# Fitting a minibinder to an ArsR/SmtB transcription factor

How does a protein grip a surface where oily side chains lie among charged and polar ones? Covering hydrocarbon is favorable, but stripping water from a charge is costly unless a partner takes its place. That is the problem posed by this site on an ArsR/SmtB family transcription factor from Dyadobacter, and we approach it with a minibinder of 92 residues. All structures and outcomes here are computed, with nothing measured in a laboratory.

Target sequence: MEIKDFNRVSKALSDRNRVLMLIEAAKQEWIEYSDLLLTFNLSQPTISHHIKILRDAGLLVIKKDGTRIRCSLGYQVIDELNYYLQELVNQRPRRS

Starting binder: PSAELNAAYPEIFWEAMEASDEAEDLGELRAALQRIVERLQEKYPGFRYANRIVDRPEDDEDDDDDDLGLEIGIFDANGRELSRVRNRWRRR

The predicted pose of the binder on its target:
Amino acid sequence: MEIKDFNRVSKALSDRNRVLMLIEAAKQEWIEYSDLLLTFNLSQPTISHHIKILRDAGLLVIKKDGTRIRCSLGYQVIDELNYYLQELVNQRPRRS
Amino acid sequence: PSAELNAAYPEIFWEAMEASDEAEDLGELRAALQRIVERLQEKYPGFRYANRIVDRPEDDEDDDDDDLGLEIGIFDANGRELSRVRNRWRRR
């Protein structure tokens, strides 16, 4: 994960509603886009804005299945973020 | 929002996302948005549509320096805005 990718992901995570949307999407293997519209007390334009930000960061994967739009967590990006953060932790000075 | 609008909204979101993924410059983006409006008018003829590109997305509280905002407005027959799909496009 390059620093510019980390910055994009970090910016996407910096909003409370976007984090809650990721938590909701994590509850099952995939959910429909319509479920996000129904779950959050936000306007349709606000939700579409947030979902696009999450998708552009790779934190959501969005696929069309016929007339349905499916959303799932972007585990590749999440795994890369986790690895990036673990490298920082691994540089922590040890105390005797 | 009506049942017809709720049924169309995810597809309108999908179309805007594909346009923003595929466009390599502003001219391609404008052409893609116009094609979306034309397709939506055919498939969901009960609404009117207009696209808009803005220098700074409305309601973008966070961040972005150089992204353009993309909107597809959805209107009734009298021109009243019923909803919008909000999207973004990073300058290439």
């Amino acid at each position: 994960m390059e620093i510019k990718d980390f910055n994009r992901v970090s910016k996407a995570l910096s909003d409370r509603n976007r984090v809650l949307m990721l938590i909701e999407a994590a509850k099952q293997e995939w959910i429909e886009y319509s479920d996000l519209l129904l779950t959050f007390n936000l306007s349709q334009p606000t939700i579409s804005h947030h979902i696009k930000i999450l998708r552009d960061a790779g934190l959501l994967v969005i696929k069309k299945d016929g007339t349905r739009i499916r959303c799932s967590l972007g585990y590749q990006v999440i795994d890369e973020l986790n690895y990036y953060l673990q490298e920082l932790v691994n540089q922590r000075p040890r105390r005797s | 929002p009506s049942a017809e609008l709720n049924a169309a909204y995810p597809e309108i979101f999908w179309e805007a996302m594909e346009a923003s993924d595929e466009a390599e410059d502003l001219g391609e983006l404008r052409a893609a948005l116009q094609r979306i409006v034309e397709r939506l008018q055919e498939k969901y003829p009960g609404f009117r549509y207009a696209n808009r590109i803005v220098d700074r997305p409305e309601d973008d509280e966070d961040d972005d320096d150089d992204d353009l905002g993309l909107e597809i407005g959805i209107f009734d027959a009298n021109g009243r805005e019923l909803s919008r799909v909000r999207n973004r496009w990073r300058r290439r």

In the starting model, the binder's first helix lays Y9, P10, F13, W14 and M17 against the target, while binder D21 forms a salt bridge with target R55. The binder's third strand runs along target P45, S48, H49 and K52. Every mutation is in the binder, and each variant is built from and compared with the working design, the best one so far.

## The first helix and the strands

How would you classify predicted binding with Y9->F and D21->H: increased, decreased or unchanged?

Result: Greatly decreased, and the variant cannot be placed reliably on the target. Binder Y9, which rested against target Q44, loses its hydroxyl, and position 21 loses the negative charge that paired with target R55. The salt bridge is a plausible cause, but the two mutations are not separated.

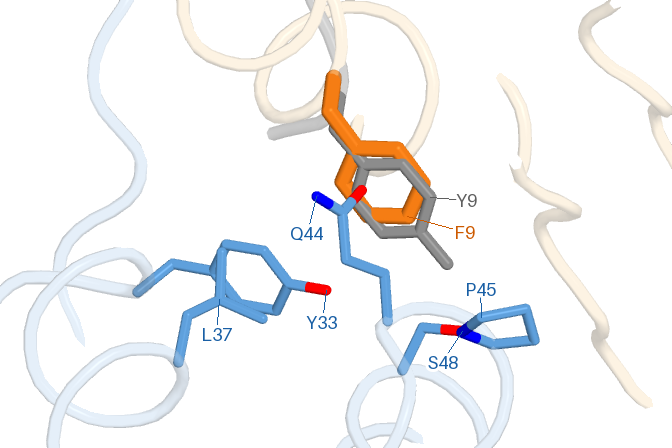
Y9->F near target Y33 and Q44, with the old side chain gray, the new one orange and target residues blue. Only one of the repeated predictions is pictured each time, with dashes for its possible hydrogen bonds; the text follows the consensus of the predictions, so the two can differ.

Do Y9->H and D67->E reduce the binder's affinity?

Result: No, predicted affinity increases, and both enter the working design. Binder H9 still touches target Q44, adds packing against Y33 and L37, and hydrogen-bonds to Y33. A compact polar ring may suit this partly polar corner. Binder position 67, in the second strand, has no stable target contact before or after, though it could contribute indirectly.

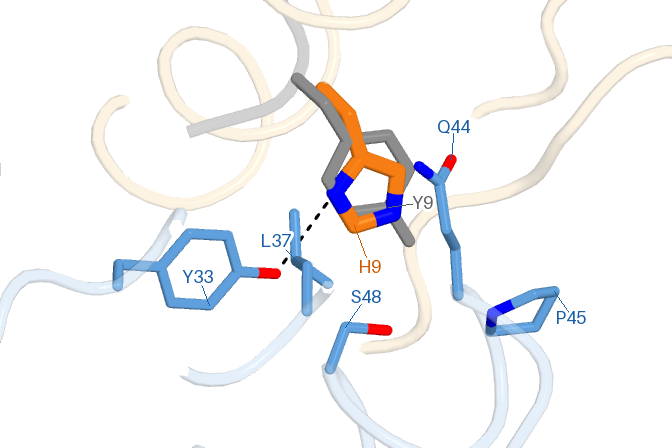
Y9->H beside target Y33, L37 and Q44.

D65->P with S83->N: keep or toss?

Result: Keep; predicted binding improves, and both are carried forward. Binder position 65 lies in a loop with no lasting hold on the target, and position 83, in the third strand, hydrogen-bonds to target Q44 either way. Binder D62 newly touches target K11, but the contacts do not clearly explain the gain.

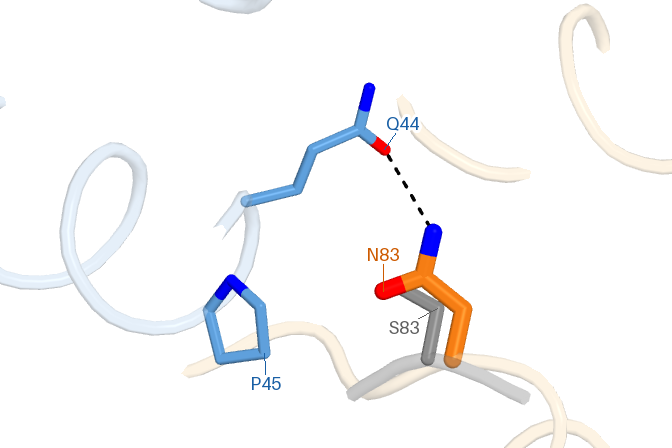
S83->N beside target Q44 and P45.

Can you tell me whether P10->T with W14->F improves affinity?

Result: No, predicted affinity is about steady, so the working design stands. Binder T10 keeps proline's contact with target Y33 and adds I69. Binder F14 covers the same target residues as tryptophan, I62, K63, K64 and I69, which suggests that a smaller aromatic ring can serve here.

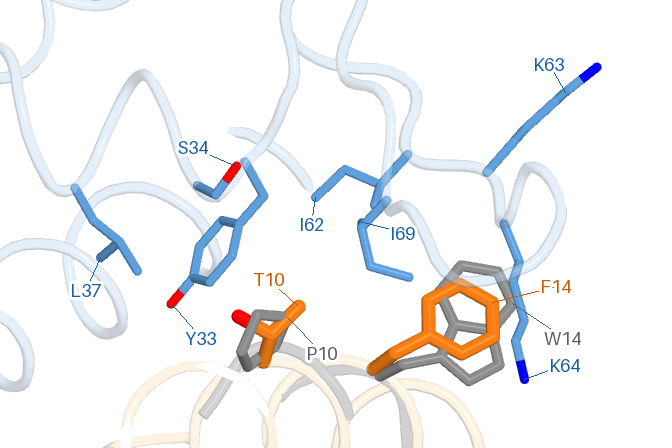
P10->T and W14->F near target Y33, I62, K64 and I69.

Would leaving out D21->W with R84->L mean missing a better binder?

Result: No, predicted binding declines sharply, with no dependable bound arrangement. Tryptophan cannot replace the salt bridge to target R55, and leucine removes a strand arginine that lay against target P45. Both variants lacking binder D21 fare badly, although each carries a second mutation.

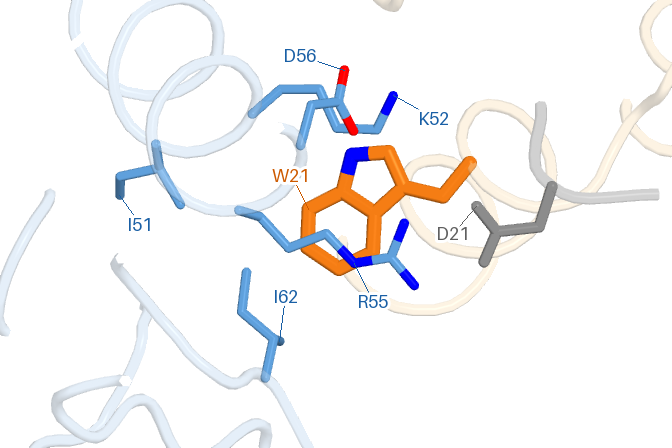
D21->W, laid onto the earlier design's pose, near target K52, R55 and D56.

Is predicted binding increased, decreased or unchanged by P10->W with N87->L?

Result: Decreased, by a wide margin. Binder W10 reaches beyond target Y33 to S34, L37 and I69, so broader contact is no guarantee of a better design. Binder L87 still touches target K52 but gives up asparagine's hydrogen bond to it. Crowding at the helix, a lost polar partner on the strand, or both may be responsible.

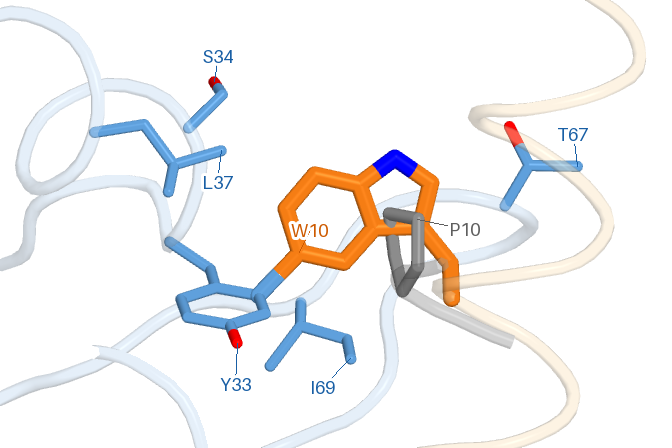
P10->W among target Y33, S34, L37 and I69.

Does G69->P reduce affinity?

Result: Yes, predicted affinity falls steeply, and no trustworthy complex emerges. Binder G69 sits in the second strand and has no steady contact with the target. Proline restricts the backbone and lacks the amide hydrogen used in strand pairing, so the damage may be to the binder's own fold.

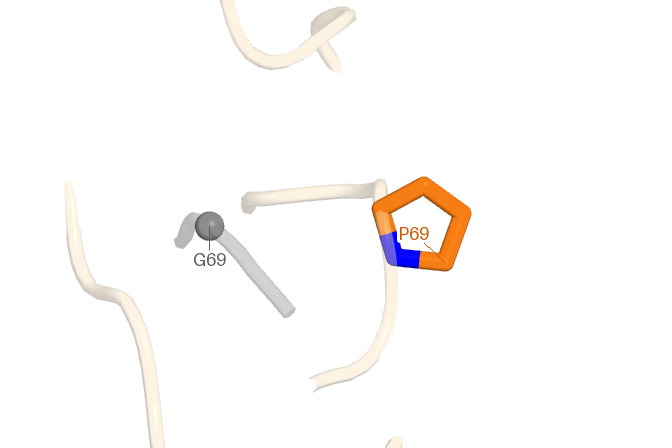
G69->P, laid onto the earlier design's pose, with no target residue close enough to draw.

## The middle of the first helix

M17->Y: keep or toss?

Result: Toss; predicted binding is far worse, and the binder's placement becomes uncertain. Methionine lay against target K52, R55 and I62. Its flexible chain can bend around the hydrocarbon stems of lysine and arginine, in a space that a rigid tyrosine ring probably cannot fit.

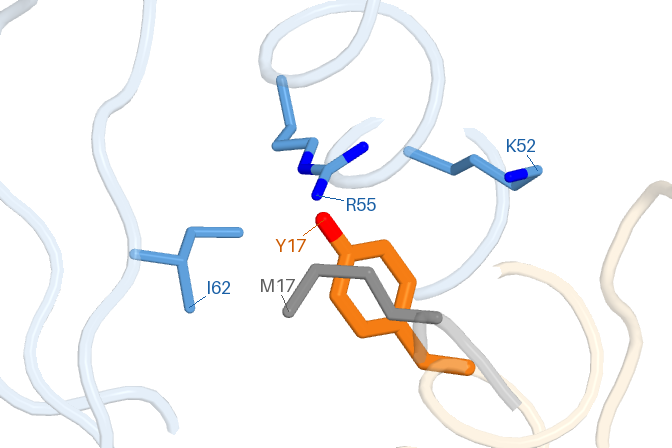
M17->Y beside target K52, R55 and I62.

Can anyone say whether F13->E with D59->T improves affinity?

Result: No, predicted affinity drops heavily, leaving no reliable pose. Binder F13 nestled among target Y33, S48, I51, K52 and I62, and burying a carboxylate in its place is likely to be costly. Binder loop residue D59 only grazed target T46 and H49, but its share of the loss is unknown.

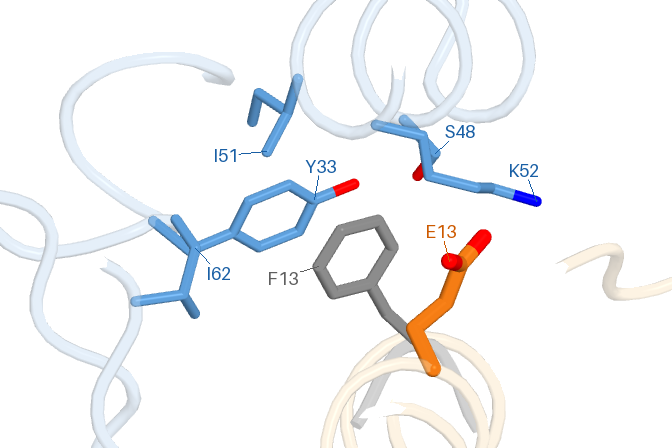
F13->E near target Y33, I51, K52 and I62.

Would skipping F13->I cost us a better binder?

Result: No, predicted binding declines greatly. Isoleucine touches target Y33, S48 and I69 but loses the ring's contacts with I51, K52 and I62. This lone mutation suggests that being hydrophobic is insufficient, and that the pocket needs phenylalanine's reach and flat shape.

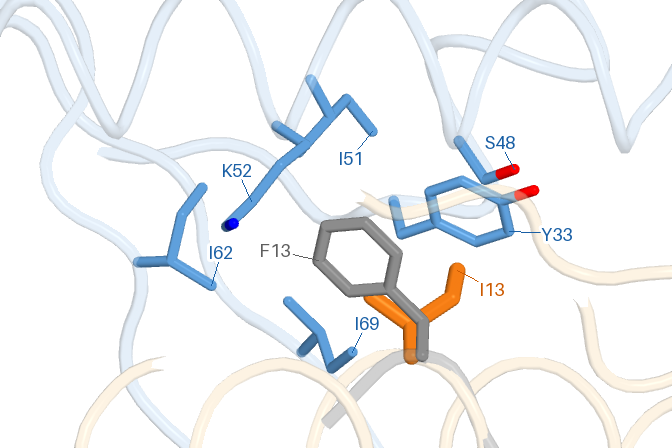
F13->I among target Y33, S48, I51, I62 and I69.

Where does F13->A with D59->A leave predicted binding: increased, decreased or unchanged?

Result: Strongly decreased, with no convincing docked structure. A methyl group would leave most of the space between target Y33, I51 and I62 empty. Binder D59, at the fringe of the interface, changes too, but the outcome agrees with the isoleucine variant.

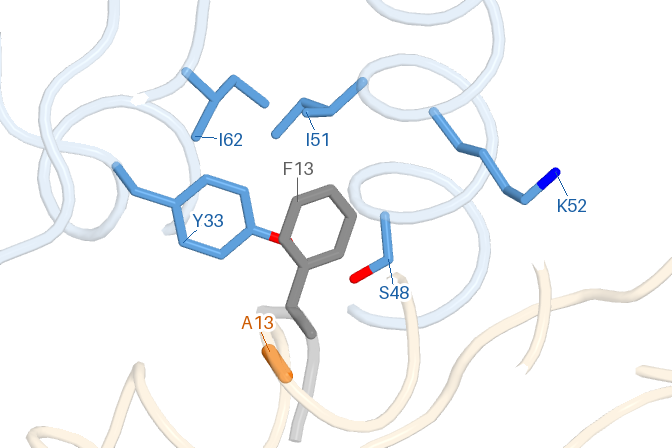
F13->A near target Y33, I51 and I62.

## The early turns of the first helix

Does P10->Q reduce affinity?

Result: No, predicted affinity rises, and Q10 joins the working design. Glutamine retains the contact with target Y33 and extends to S34. Elsewhere, binder F13 trades target K52 for I69, and binder E61 gains a salt bridge to target R18, while contacts with target L37 and K11 disappear. A flexible polar chain may suit this edge, and removing proline may also relax the helix.

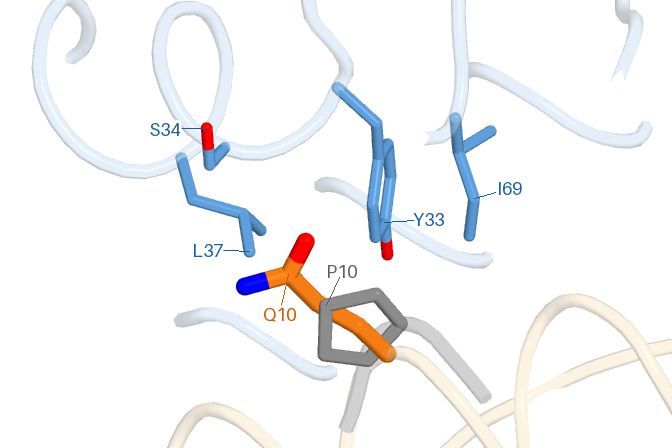
P10->Q beside target Y33, S34 and I69.

N6->S: keep or toss?

Result: Either; predicted binding is essentially unaffected, and the working design retains N6. Asparagine only brushes target Q44 and serine makes no consistent contact, so little seems to be at stake.

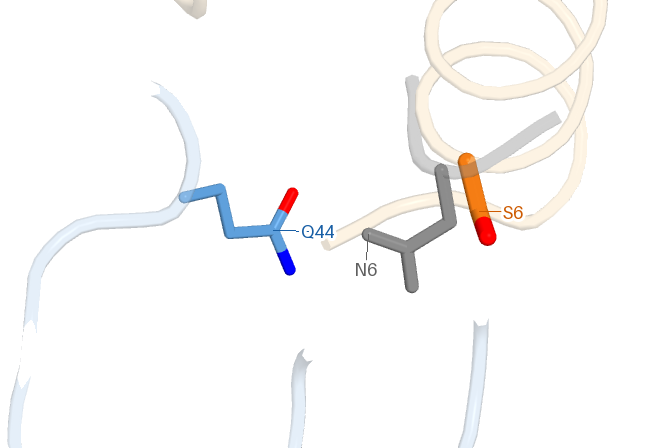
N6->S near target Q44.

Could you tell me whether H9->Y with Q10->W improves affinity?

Result: No, predicted affinity drops a long way. Binder Y9 still hydrogen-bonds to target Y33 and adds a bond to the Q44 backbone, while binder W10 leaves Y33 and S34 for I69. Neither position now packs against target Y33, and binder R88 loses its salt bridge to target D56. The larger rings may shift the binder, though neither can be blamed alone.

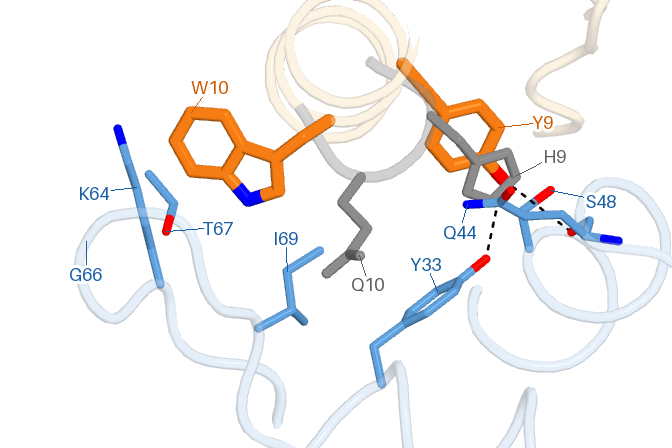
H9->Y and Q10->W near target Y33, Q44 and I69.

Would dropping F13->Y with W14->F from the panel mean missing a better binder?

Result: No, predicted binding is much weaker. Binder F14 keeps tryptophan's partners, while Y13 loses target I69 but retains Y33, S48, I51 and I62. Since W14->F was tolerated in an earlier pairing, suspicion falls on tyrosine's hydroxyl, which may be hard to accommodate in a largely oily pocket.

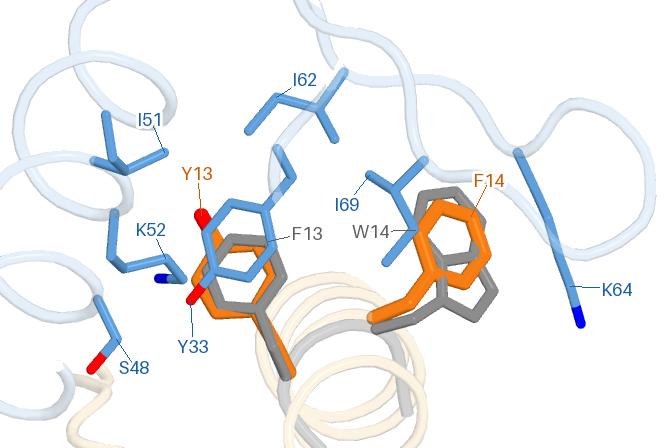
F13->Y and W14->F among target Y33, I51, I62, K64 and I69.

## The third strand

How should we classify predicted binding with N87->D and R88->H: increased, decreased or unchanged?

Result: Decreased. Binder position 87 exchanges its hydrogen bond to target K52 for a salt bridge, while position 88 exchanges its salt bridge to target D56 for a hydrogen bond. The backbone hydrogen bond to target K52 survives. The new charge pair apparently fails to compensate, perhaps because aspartate is costly to remove from water.

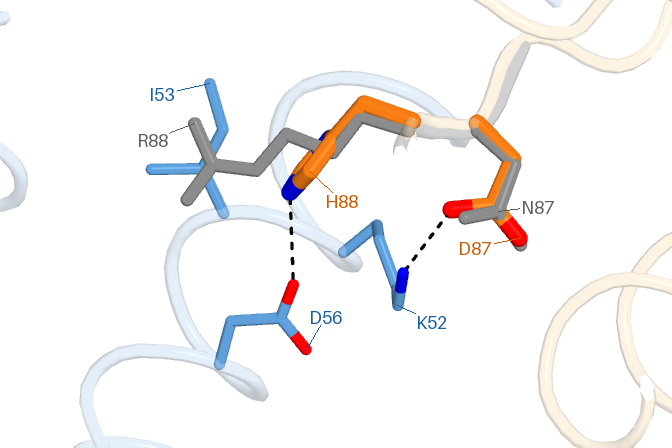
N87->D and R88->H beside target K52, I53 and D56.

## Around target Y33 and Q44

Does H9->I reduce affinity?

Result: Yes, predicted affinity decreases greatly. Isoleucine keeps the contact with target Q44 but loses both packing and hydrogen bonding to Y33. Binder N83 also loses its hydrogen bond to target Q44. A branched, nonpolar side chain seems to disturb this polar corner.

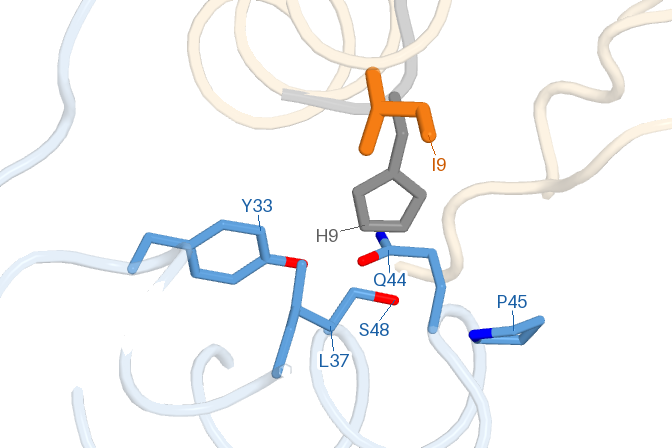
H9->I near target Y33, L37 and Q44.

H9->A: keep or toss?

Result: Toss; predicted binding worsens, though less than with isoleucine. Alanine gives up target Y33 and scarcely reaches Q44. The comparison suggests that losing histidine's interactions has one cost and inserting an ill-fitting shape adds another.

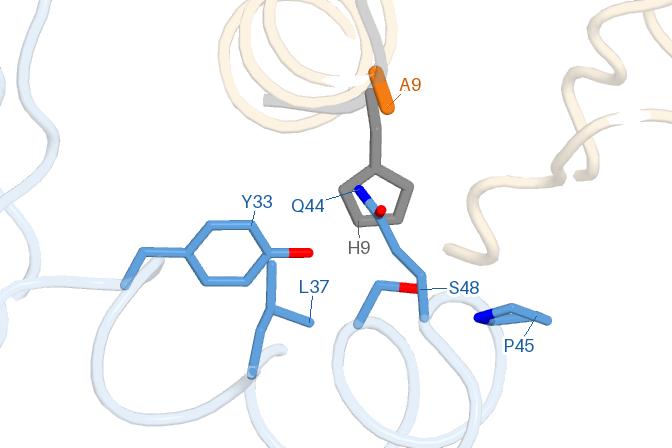
H9->A near target Y33 and Q44.

Would you say that Q10->M with N83->S improves affinity?

Result: No, predicted affinity stays about level, and neither mutation is adopted. Binder M10 keeps target Y33 and S34 and adds I69, while binder S83 preserves the hydrogen bond to target Q44. Glutamine's amide therefore looks dispensable, and its length and flexibility may matter more.

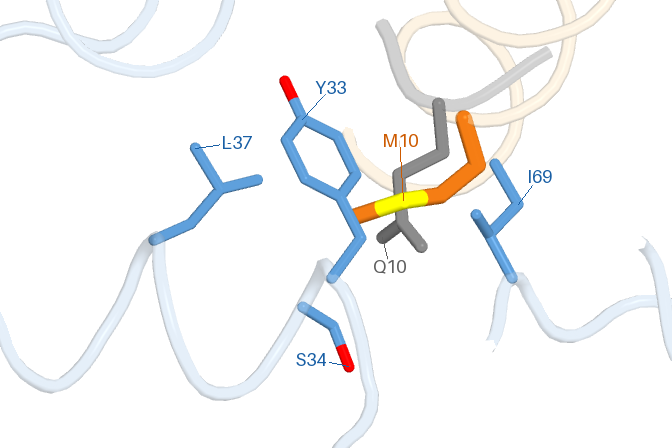
Q10->M beside target Y33, S34 and I69.

## The whole interface

The best design overall carries Y9->H, P10->Q, D65->P, D67->E and S83->N. It is predicted to bind far better than the starting design, with a confidently modelled interface.

Final binder: PSAELNAAHQEIFWEAMEASDEAEDLGELRAALQRIVERLQEKYPGFRYANRIVDRPEDDEDDDPDELGLEIGIFDANGRELNRVRNRWRRR

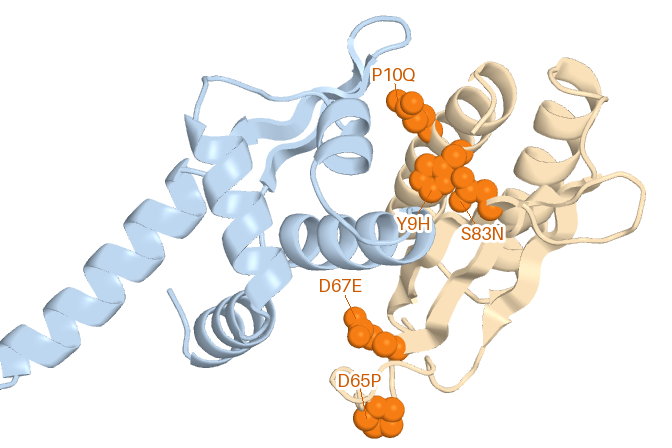
The final complex, with the target pale blue, the binder pale orange and side chains that differ from the start as orange spheres.

What, then, does this target want? At the center of the binder's helix, the predictions favor phenylalanine at position 13, seated against target Y33, I51 and I62. Beside it they favor an aromatic ring at 14, lying across the target's I62 to K64 stretch, and flexible methionine at 17. Toward the start of the helix, they favor histidine at 9, which both packs against and hydrogen-bonds to target Y33, and a long, unbranched chain such as glutamine or methionine at 10.

Around that core, the favored design gives the target's polar groups partners: binder D21 for target R55, binder N87 for target K52, binder R88 for target D56, and a small hydrogen-bonding residue at binder position 83 for target Q44. These preferences are less certain, because they come from paired mutations.

The predictions argue against replacing binder F13, even with another hydrophobic residue, and against tyrosine at 17, isoleucine or alanine at 9, proline at 69 in the second strand, and probably tryptophan at 10. On this surface they favor matched shape and polar pairing over added bulk.